Stepwise redesign of a nanobody against a YdhG-like domain-containing protein

The target is a YdhG-like domain-containing protein from unclassified Bacteroides, and the sequence shown may be only one domain of it.

Target sequence: MNDDPKVIEYINAAQSHQKEIMLTIRKMIFELVPDVGEAIKWGTPVYSRIKNICYMAAFKKHVTFAFYNGQMLKDPDGILEGTGKMMKHIKFKKIEDVDQEQIKKWILEGFYV

Starting binder, a nanobody: EVQLVESGGGLVQPGGSLRLSCAASGFTLKDESTSWVRQAPGKGLEWVSYISDDGSIINYADSVKGRFTISRDNSKNTLYLQMNSLRAEDTASYYCARIDEDDPFILVWGQGTLVTVSS

Backbone model:
Amino acid sequence: MNDDPKVIEYINAAQSHQKEIMLTIRKMIFELVPDVGEAIKWGTPVYSRIKNICYMAAFKKHVTFAFYNGQMLKDPDGILEGTGKMMKHIKFKKIEDVDQEQIKKWILEGFYV
Amino acid sequence: EVQLVESGGGLVQPGGSLRLSCAASGFTLKDESTSWVRQAPGKGLEWVSYISDDGSIINYADSVKGRFTISRDNSKNTLYLQMNSLRAEDTASYYCARIDEDDPFILVWGQGTLVTVSS
Repeated sequence: MNDDPKVIEYINAAQSHQKEIMLTIRKMIFELVPDVGEAIKWGTPVYSRIKNICYMAAFKKHVTFAFYNGQMLKDPDGILEGTGKMMKHIKFKKIEDVDQEQIKKWILEGFYV
Repeated sequence: EVQLVESGGGLVQPGGSLRLSCAASGFTLKDESTSWVRQAPGKGLEWVSYISDDGSIINYADSVKGRFTISRDNSKNTLYLQMNSLRAEDTASYYCARIDEDDPFILVWGQGTLVTVSS
């Protein structure tokens, strides 16, 4: 596990409901990808294996969780958002929006496929 | 329509200070996460500093932490970068950027403002 204290500082500076969301996502990433790299890049937490795979960012009204190669993720219901060529994201306003079963699937797809 | 205009660059001696400004038009800075980035001659882009949309999260690259301060004046729709204790390696074109959720690395940025740190 290659955790970065600057990511913890970022999460702790966020509003409490955003902190809960981000800690939940972070926990899922470390559980599923034990050798993941974690760093602050472009001001936000970024998760990598060889290359950047996903990031999360706190906004006033939501937390964004995004995948650099999100076009490659299985999303038959069109839940992922984004108008870019490759990146896709999802927004969480509250912890109940975090469908852990679905998010874990996308984490595994992003890091191992 | 959407524009970011950087200013405040110039020639400065090592150890000196400069304050960069980034005036935004076509959108409201208080609703956006924004960053300063820089590009040294012949080098790639380097992220410098970040401020979240509500200002609650501020962070810096290790290379500038303790020397640079990002701030925002919402009444003027302007982002600032206070640069102190400047070093030769800070020589670069400086850009402000709006963080796009679809491409966090840069969607909209200005023409830049050149900072040269030299004796």

Every structure and every effect described below was computed, resting on how a structure prediction model judged the interface, and none was measured, so whether any of these designs really binds is unknown. Residues are numbered sequentially along each chain as shown.

The first step introduced Ser56Thr, in the second complementarity-determining region (CDR2) of the binder. The starting design, which served as the reference, had no pose the model was sure of, so what Ser56 touched could not be said. As for Ser56Thr, the binder was predicted to end up binding about as well as before, and the reference stayed as it was. The new pose was just as uncertain. Threonine keeps the hydroxyl of serine and adds only a methyl group, so a small effect is unsurprising.

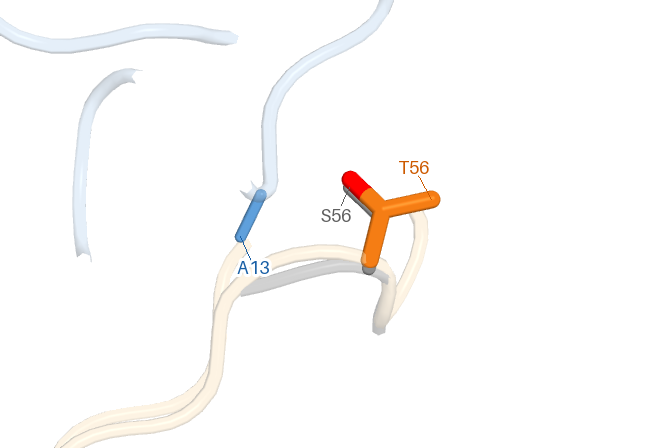
Close-up of Ser56Thr near the target's Ala13, with the old side chain in gray, the new one in orange and the target in blue. Only one of the repeated predictions is pictured each time, with dashes for its possible hydrogen bonds; the text follows the consensus of the predictions, so the two can differ.

The next step tried Ser35Pro, in CDR1. Again the reference offered no trustworthy pose from which to read the contacts of Ser35. The mutation probably impaired binding, by the model's estimate, and it was not kept. The variant had no reliable pose either. Proline loses the polar hydroxyl and stiffens the chain, which may have disturbed the loop, but no contacts were available to test that idea.

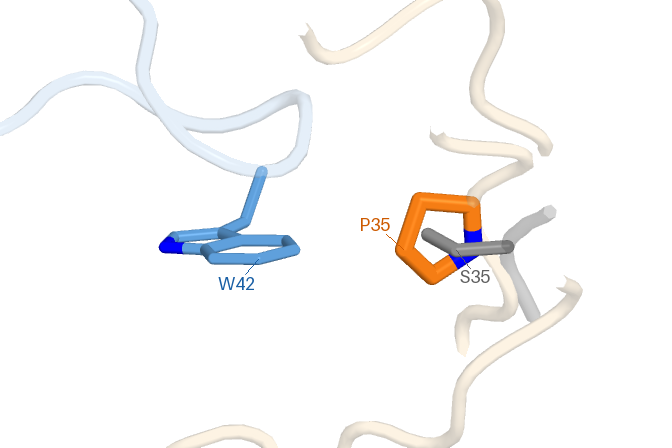
Close-up of Ser35Pro, with the target's Trp42 drawn.

Then came Glu101Thr, in CDR3. The contacts of Glu101 were unknown for the same reason as before. The mutation was likely a setback, according to the prediction, and Glu101 was retained. Threonine is smaller and carries no charge, so the loss of a negative charge may have mattered. With the pose still unsettled, that remained a guess.

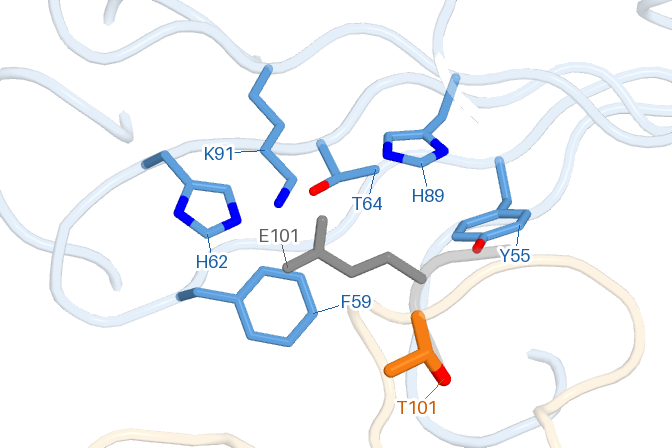
Close-up of Glu101Thr, with the target's Tyr55, Phe59, His62, Thr64, His89 and Lys91 drawn.

Ile57Tyr followed, in CDR2. Without a dependable pose for the reference, the partners of Ile57 could not be named. Introducing Ile57Tyr into the binder lowered its predicted affinity for the target, and isoleucine stayed. No firm pose appeared for the variant. Tyrosine is bulkier than isoleucine and brings a polar hydroxyl, either of which could suit a nonpolar site poorly.

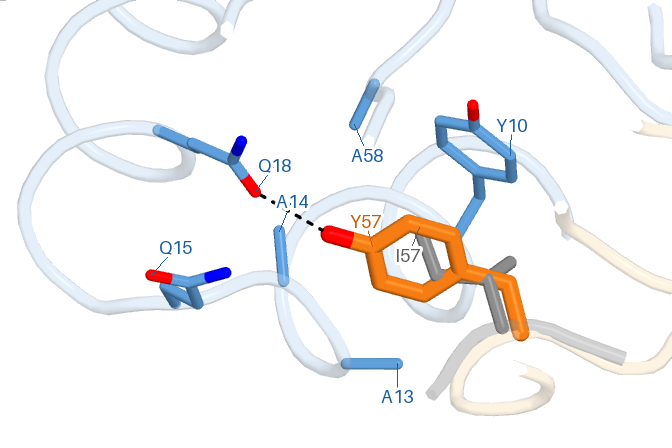
Close-up of Ile57Tyr, with the target's Tyr10, Ala13, Ala14, Gln15, Gln18 and Ala58 drawn.

Ser52Thr was another CDR2 mutation, at a residue whose surroundings in the reference were equally unclear. The annotation for the binder was that Ser52Thr made it bind the target worse, as modelled, so the reference did not change. The variant's pose was no clearer. The change is only one methyl group, and nothing in the contacts explains why it should cost anything.

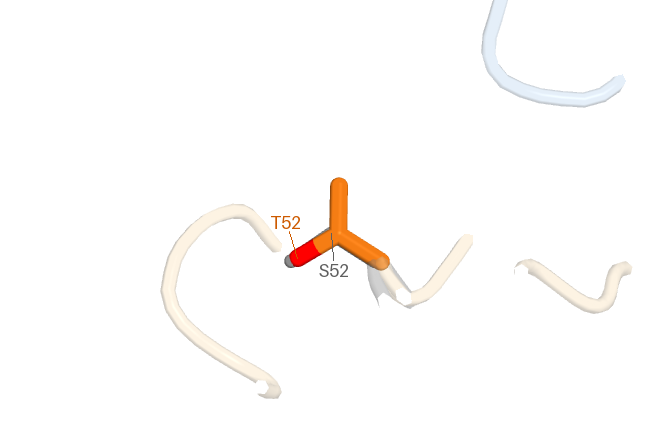
Close-up of Ser52Thr, with the old binder laid onto the new pose and no target residue close enough to be drawn.

The following step was Phe105Val, in CDR3. Here too, the reference gave no reliable view of what Phe105 touched. As for Phe105Val, the binder was expected to end up binding worse, and phenylalanine was kept. The variant also lacked a convincing pose. Valine is much smaller and has no aromatic ring, so lost nonpolar surface is a plausible cause.

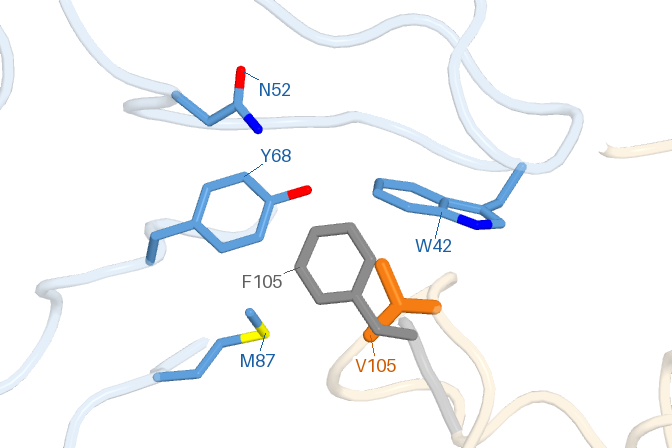
Close-up of Phe105Val, with the target's Trp42, Asn52, Tyr68 and Met87 drawn.

Ile106Met changed the neighbouring CDR3 residue. As with its neighbours, the contacts of Ile106 in the reference were not known. This mutation probably improved binding by a large margin, in the model's view, and the binder carrying Met106 became the new reference. It also had a pose that could be read in detail. Met106 itself, however, held no lasting contact with the target, so its own contacts do not explain the gain. An indirect effect on the loop is possible.

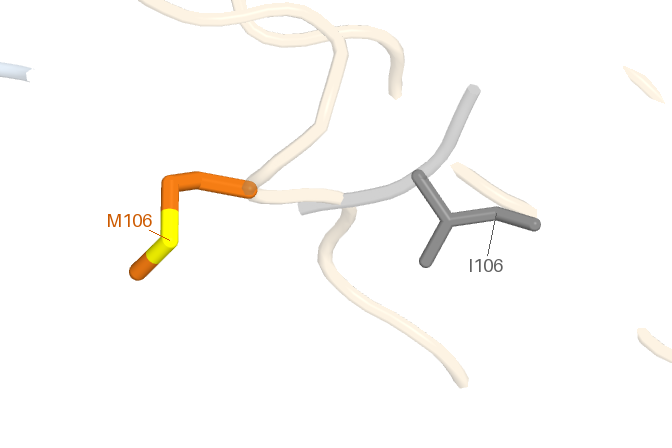
Close-up of Ile106Met, with the old binder laid onto the new pose and no target residue close enough to be drawn.

With Met106 in place, the next step was Ile57Gly. In this reference the side chain of Ile57 lay against Tyr10, Ala13 and Ala14 of the target, a largely nonpolar patch. The mutation was likely a severe setback, by prediction, and Ile57 stayed. The variant no longer had a pose to trust. Glycine has no side chain to cover that patch, which probably accounts for much of the loss.

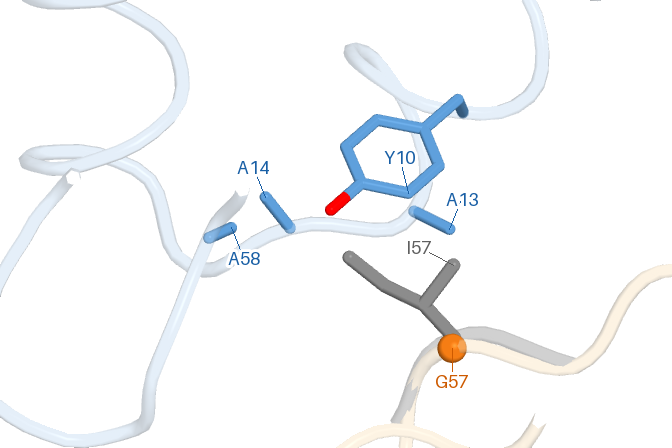
Close-up of Ile57Gly, with the variant laid onto the earlier design's pose and the target's Tyr10, Ala13, Ala14 and Ala58 drawn.

Tyr50Arg came next, also in CDR2. Tyr50 made a hydrogen bond to the target's Tyr10 and packed against Tyr10, Gly43 and Thr44. Introducing Tyr50Arg into the binder greatly lowered its predicted affinity for the target, and the reference was unchanged. The pose became unreliable, so no new contacts could be listed. Arginine replaces an aromatic ring with a long, positively charged chain, probably a poor match for these uncharged neighbours.

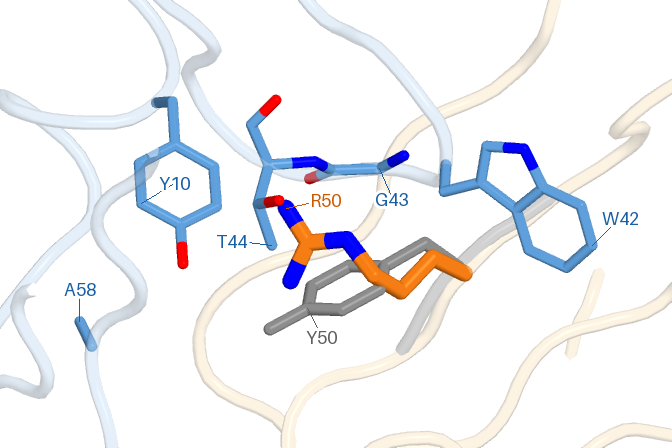
Close-up of Tyr50Arg, with the variant laid onto the earlier design's pose and the target's Tyr10, Trp42, Gly43, Thr44 and Ala58 drawn.

Pro104Lys moved the attention back to CDR3. Pro104 rested on Tyr55 and Met87 of the target. The annotation for the binder was that Pro104Lys made it bind the target far worse, as computed, so proline was kept. Once more, confidence in the pose was lost. Lysine puts a flexible, charged chain where a compact nonpolar one had sat against two large side chains, a likely reason for the drop.

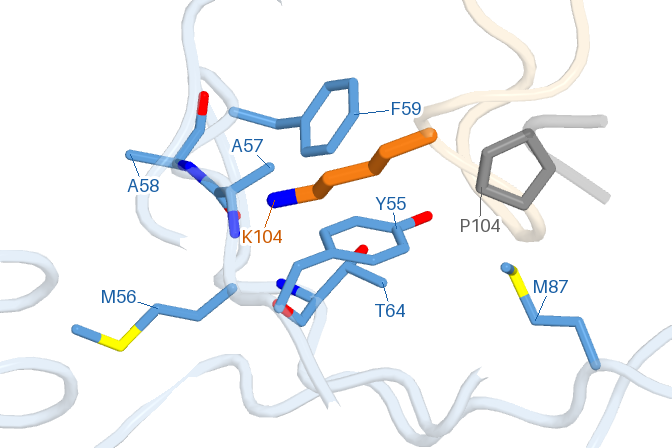
Close-up of Pro104Lys, with the variant laid onto the earlier design's pose and the target's Tyr55, Met56, Ala57, Ala58, Phe59, Thr64 and Met87 drawn.

Tyr50Leu returned to the position already tested with arginine. The reference still had Tyr50 hydrogen-bonded to the target's Tyr10 and packed on Tyr10, Gly43 and Thr44. As for Tyr50Leu, the binder was predicted to end up binding far worse, and Tyr50 remained. No confident set of contacts survived. Leucine is nonpolar and uncharged, so charge cannot be the whole story here. Like arginine, it lacks the aromatic ring and hydroxyl of tyrosine, and that shared loss may be what matters.

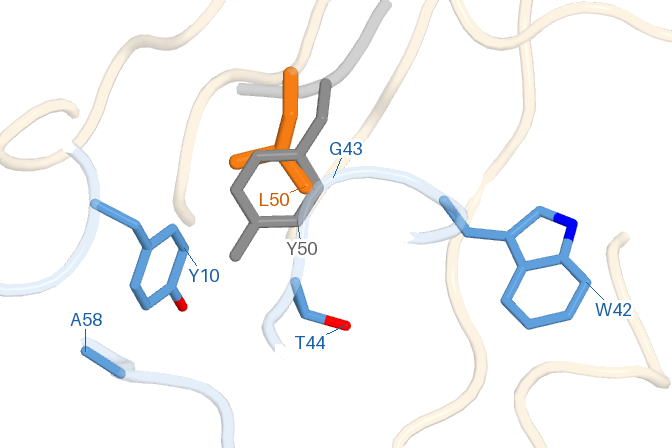
Close-up of Tyr50Leu, with the target's Tyr10, Trp42, Gly43, Thr44 and Ala58 drawn.

Ser33Asn was made in CDR1. Ser33 only grazed Ala58 and Phe59 of the target. The mutation probably improved binding, according to the model, and Asn33 joined Met106 in the new reference. The side chain of Asn33 formed a hydrogen bond to the backbone of the target's Ala58 and packed against Phe59. Asparagine is longer than serine and still polar, so it could plausibly reach a partner that serine could not.

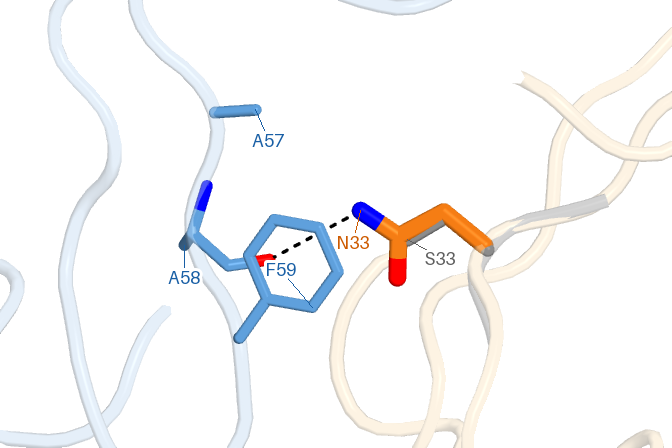
Close-up of Ser33Asn, with the target's Ala57, Ala58 and Phe59 drawn.

Asp100Gly was the next mutation, in CDR3. Asp100 had no steady contact with the target. The mutation was likely a wash, by prediction, and the reference kept Asp100. Gly100 did no more than brush the target's Tyr55. Since the aspartate had not been engaging the target, losing its charge would be expected to matter little.

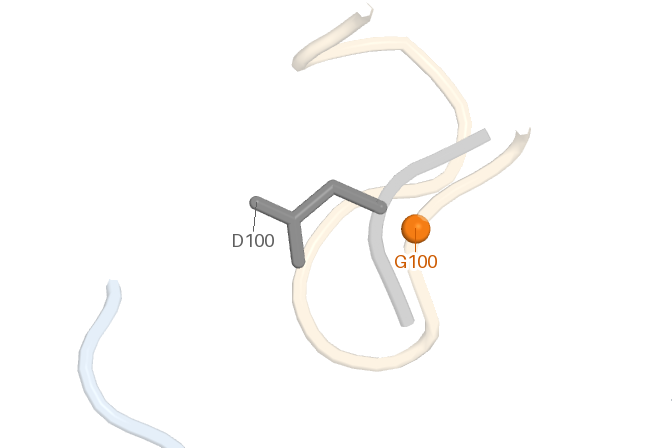
Close-up of Asp100Gly, with no target residue close enough to be drawn.

Asn59Ser followed, toward the end of CDR2. The side chain of Asn59 made a hydrogen bond to the backbone of the target's Gly43 and packed on that residue. Introducing Asn59Ser into the binder lowered its predicted affinity for the target, so Asn59 stayed. Ser59 kept only a marginal contact with Gly43, although the binder's Leu45 now packed on the target's Trp42. Serine is shorter, which may be why the hydrogen bond was lost, and the gain at Leu45 evidently did not make up for it.

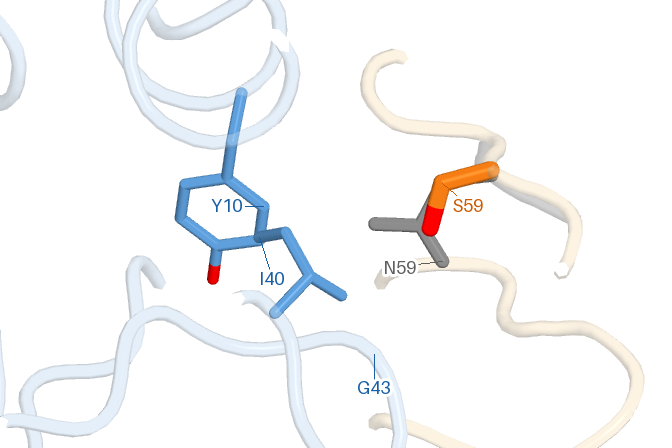
Close-up of Asn59Ser, with the target's Tyr10, Ile40 and Gly43 drawn.

Phe105Trp revisited a CDR3 position, this time with a visible pose. Phe105 packed on the target's Tyr68. The annotation for the binder was that Phe105Trp made it bind the target worse, as modelled, and phenylalanine was kept. Trp105 found no lasting contact, and the neighbouring Pro104 lost its packing on the target's Tyr55. Tryptophan is aromatic too, so its greater size is the likelier problem.

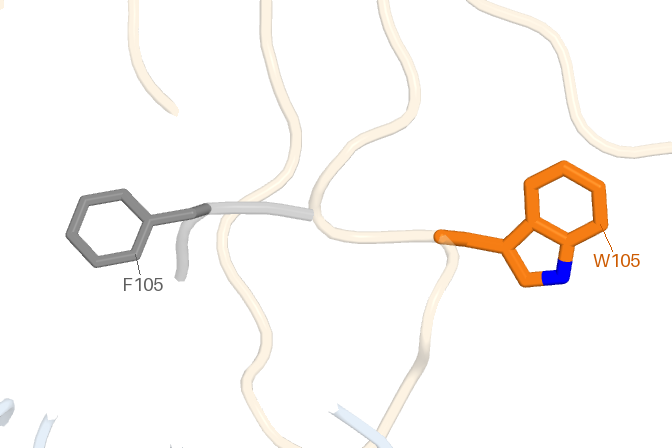
Close-up of Phe105Trp, with the old binder laid onto the new pose and no target residue close enough to be drawn.

Lys30Asp was made in CDR1. Lys30 had no steady contact with the target. As for Lys30Asp, the binder was predicted to end up binding better, and Asp30 was carried forward with Asn33 and Met106. The backbone of Asp30 formed a hydrogen bond to the target's Lys60, and the adjacent Asp31 of the binder gained a salt bridge with the same lysine. Replacing a positive charge with a negative one probably made this end of the binder more welcoming to a lysine.

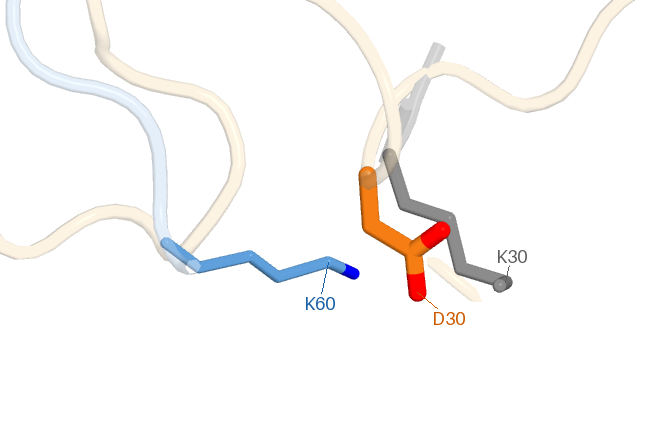
Close-up of Lys30Asp, with the target's Lys60 drawn.

Phe105Leu was tested on this newer reference, where Phe105 still packed on the target's Tyr68. The mutation probably made no difference to binding, in the model's estimate, and Phe105 was retained. Leu105 had no steady contact with the target. Losing the touch on Tyr68 therefore seems affordable by itself. Leucine is nonpolar and smaller than tryptophan, which may be why it was tolerated.

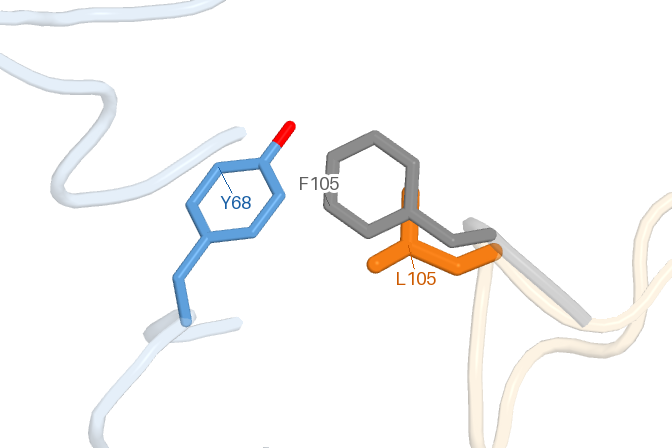
Close-up of Phe105Leu, with the target's Tyr68 drawn.

The best design overall was thus the starting nanobody with Lys30Asp + Ser33Asn + Ile106Met, predicted to bind far better than the start and with a confident modelled interface.

Final binder: EVQLVESGGGLVQPGGSLRLSCAASGFTLDDENTSWVRQAPGKGLEWVSYISDDGSIINYADSVKGRFTISRDNSKNTLYLQMNSLRAEDTASYYCARIDEDDPFMLVWGQGTLVTVSS

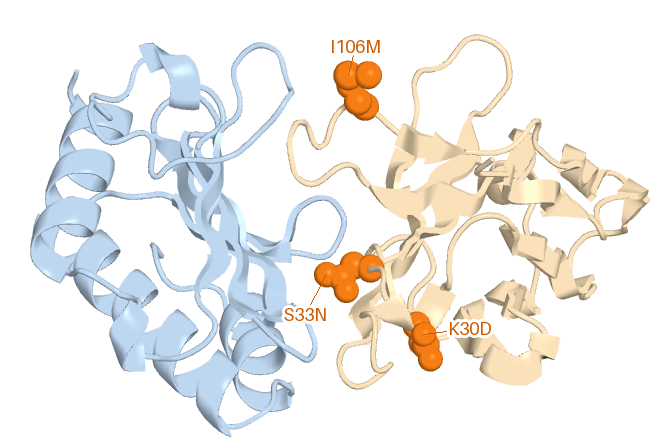
The whole final complex, with the target in pale blue, the binder in pale orange and the side chains that differ from the start as orange spheres.

Taken together, the predictions favor a binder that meets this target with a nonpolar and aromatic core ringed by negative charges. In the core, position 57 wants a mid-sized nonpolar side chain against the target's Tyr10, Ala13 and Ala14: isoleucine outdid both glycine and tyrosine, though tyrosine was judged before there was a clear pose. Position 50 wants tyrosine, since neither a charged nor a purely nonpolar replacement was tolerated. Position 104 favors proline over lysine against Tyr55 and Met87. Position 105 accepts phenylalanine or leucine, while valine and tryptophan both scored as losses. Val37, Leu45, Trp47 and Leu107 of the binder all pack on the target's Trp42, but none of them was varied.

Around the core, asparagine suits positions 33 and 59, where its side chain bonds to the backbone of the target's Ala58 and Gly43, and serine did less well at both. The target's lysines favor acidic partners. Asp30 and Asp31 meet Lys60, Asp62 pairs with Lys6, and Glu101 pairs with Lys91 while also bonding to Thr64. Replacing Glu101 with threonine was predicted to hurt, in keeping with that role, whereas Asp62 was never tested.

Some lessons are less certain. Methionine at position 106 brought the largest gain without touching the target steadily, so it is worth keeping but not yet explained. Serine is the safer choice at positions 35 and 52, again without a contact to say why. Positions 56 and 100 tolerated the one change tried at each. What the predictions advise against is a positive charge at positions 50 or 104 or facing Lys60, the loss of the side chain at position 57, and an oversized ring at position 105.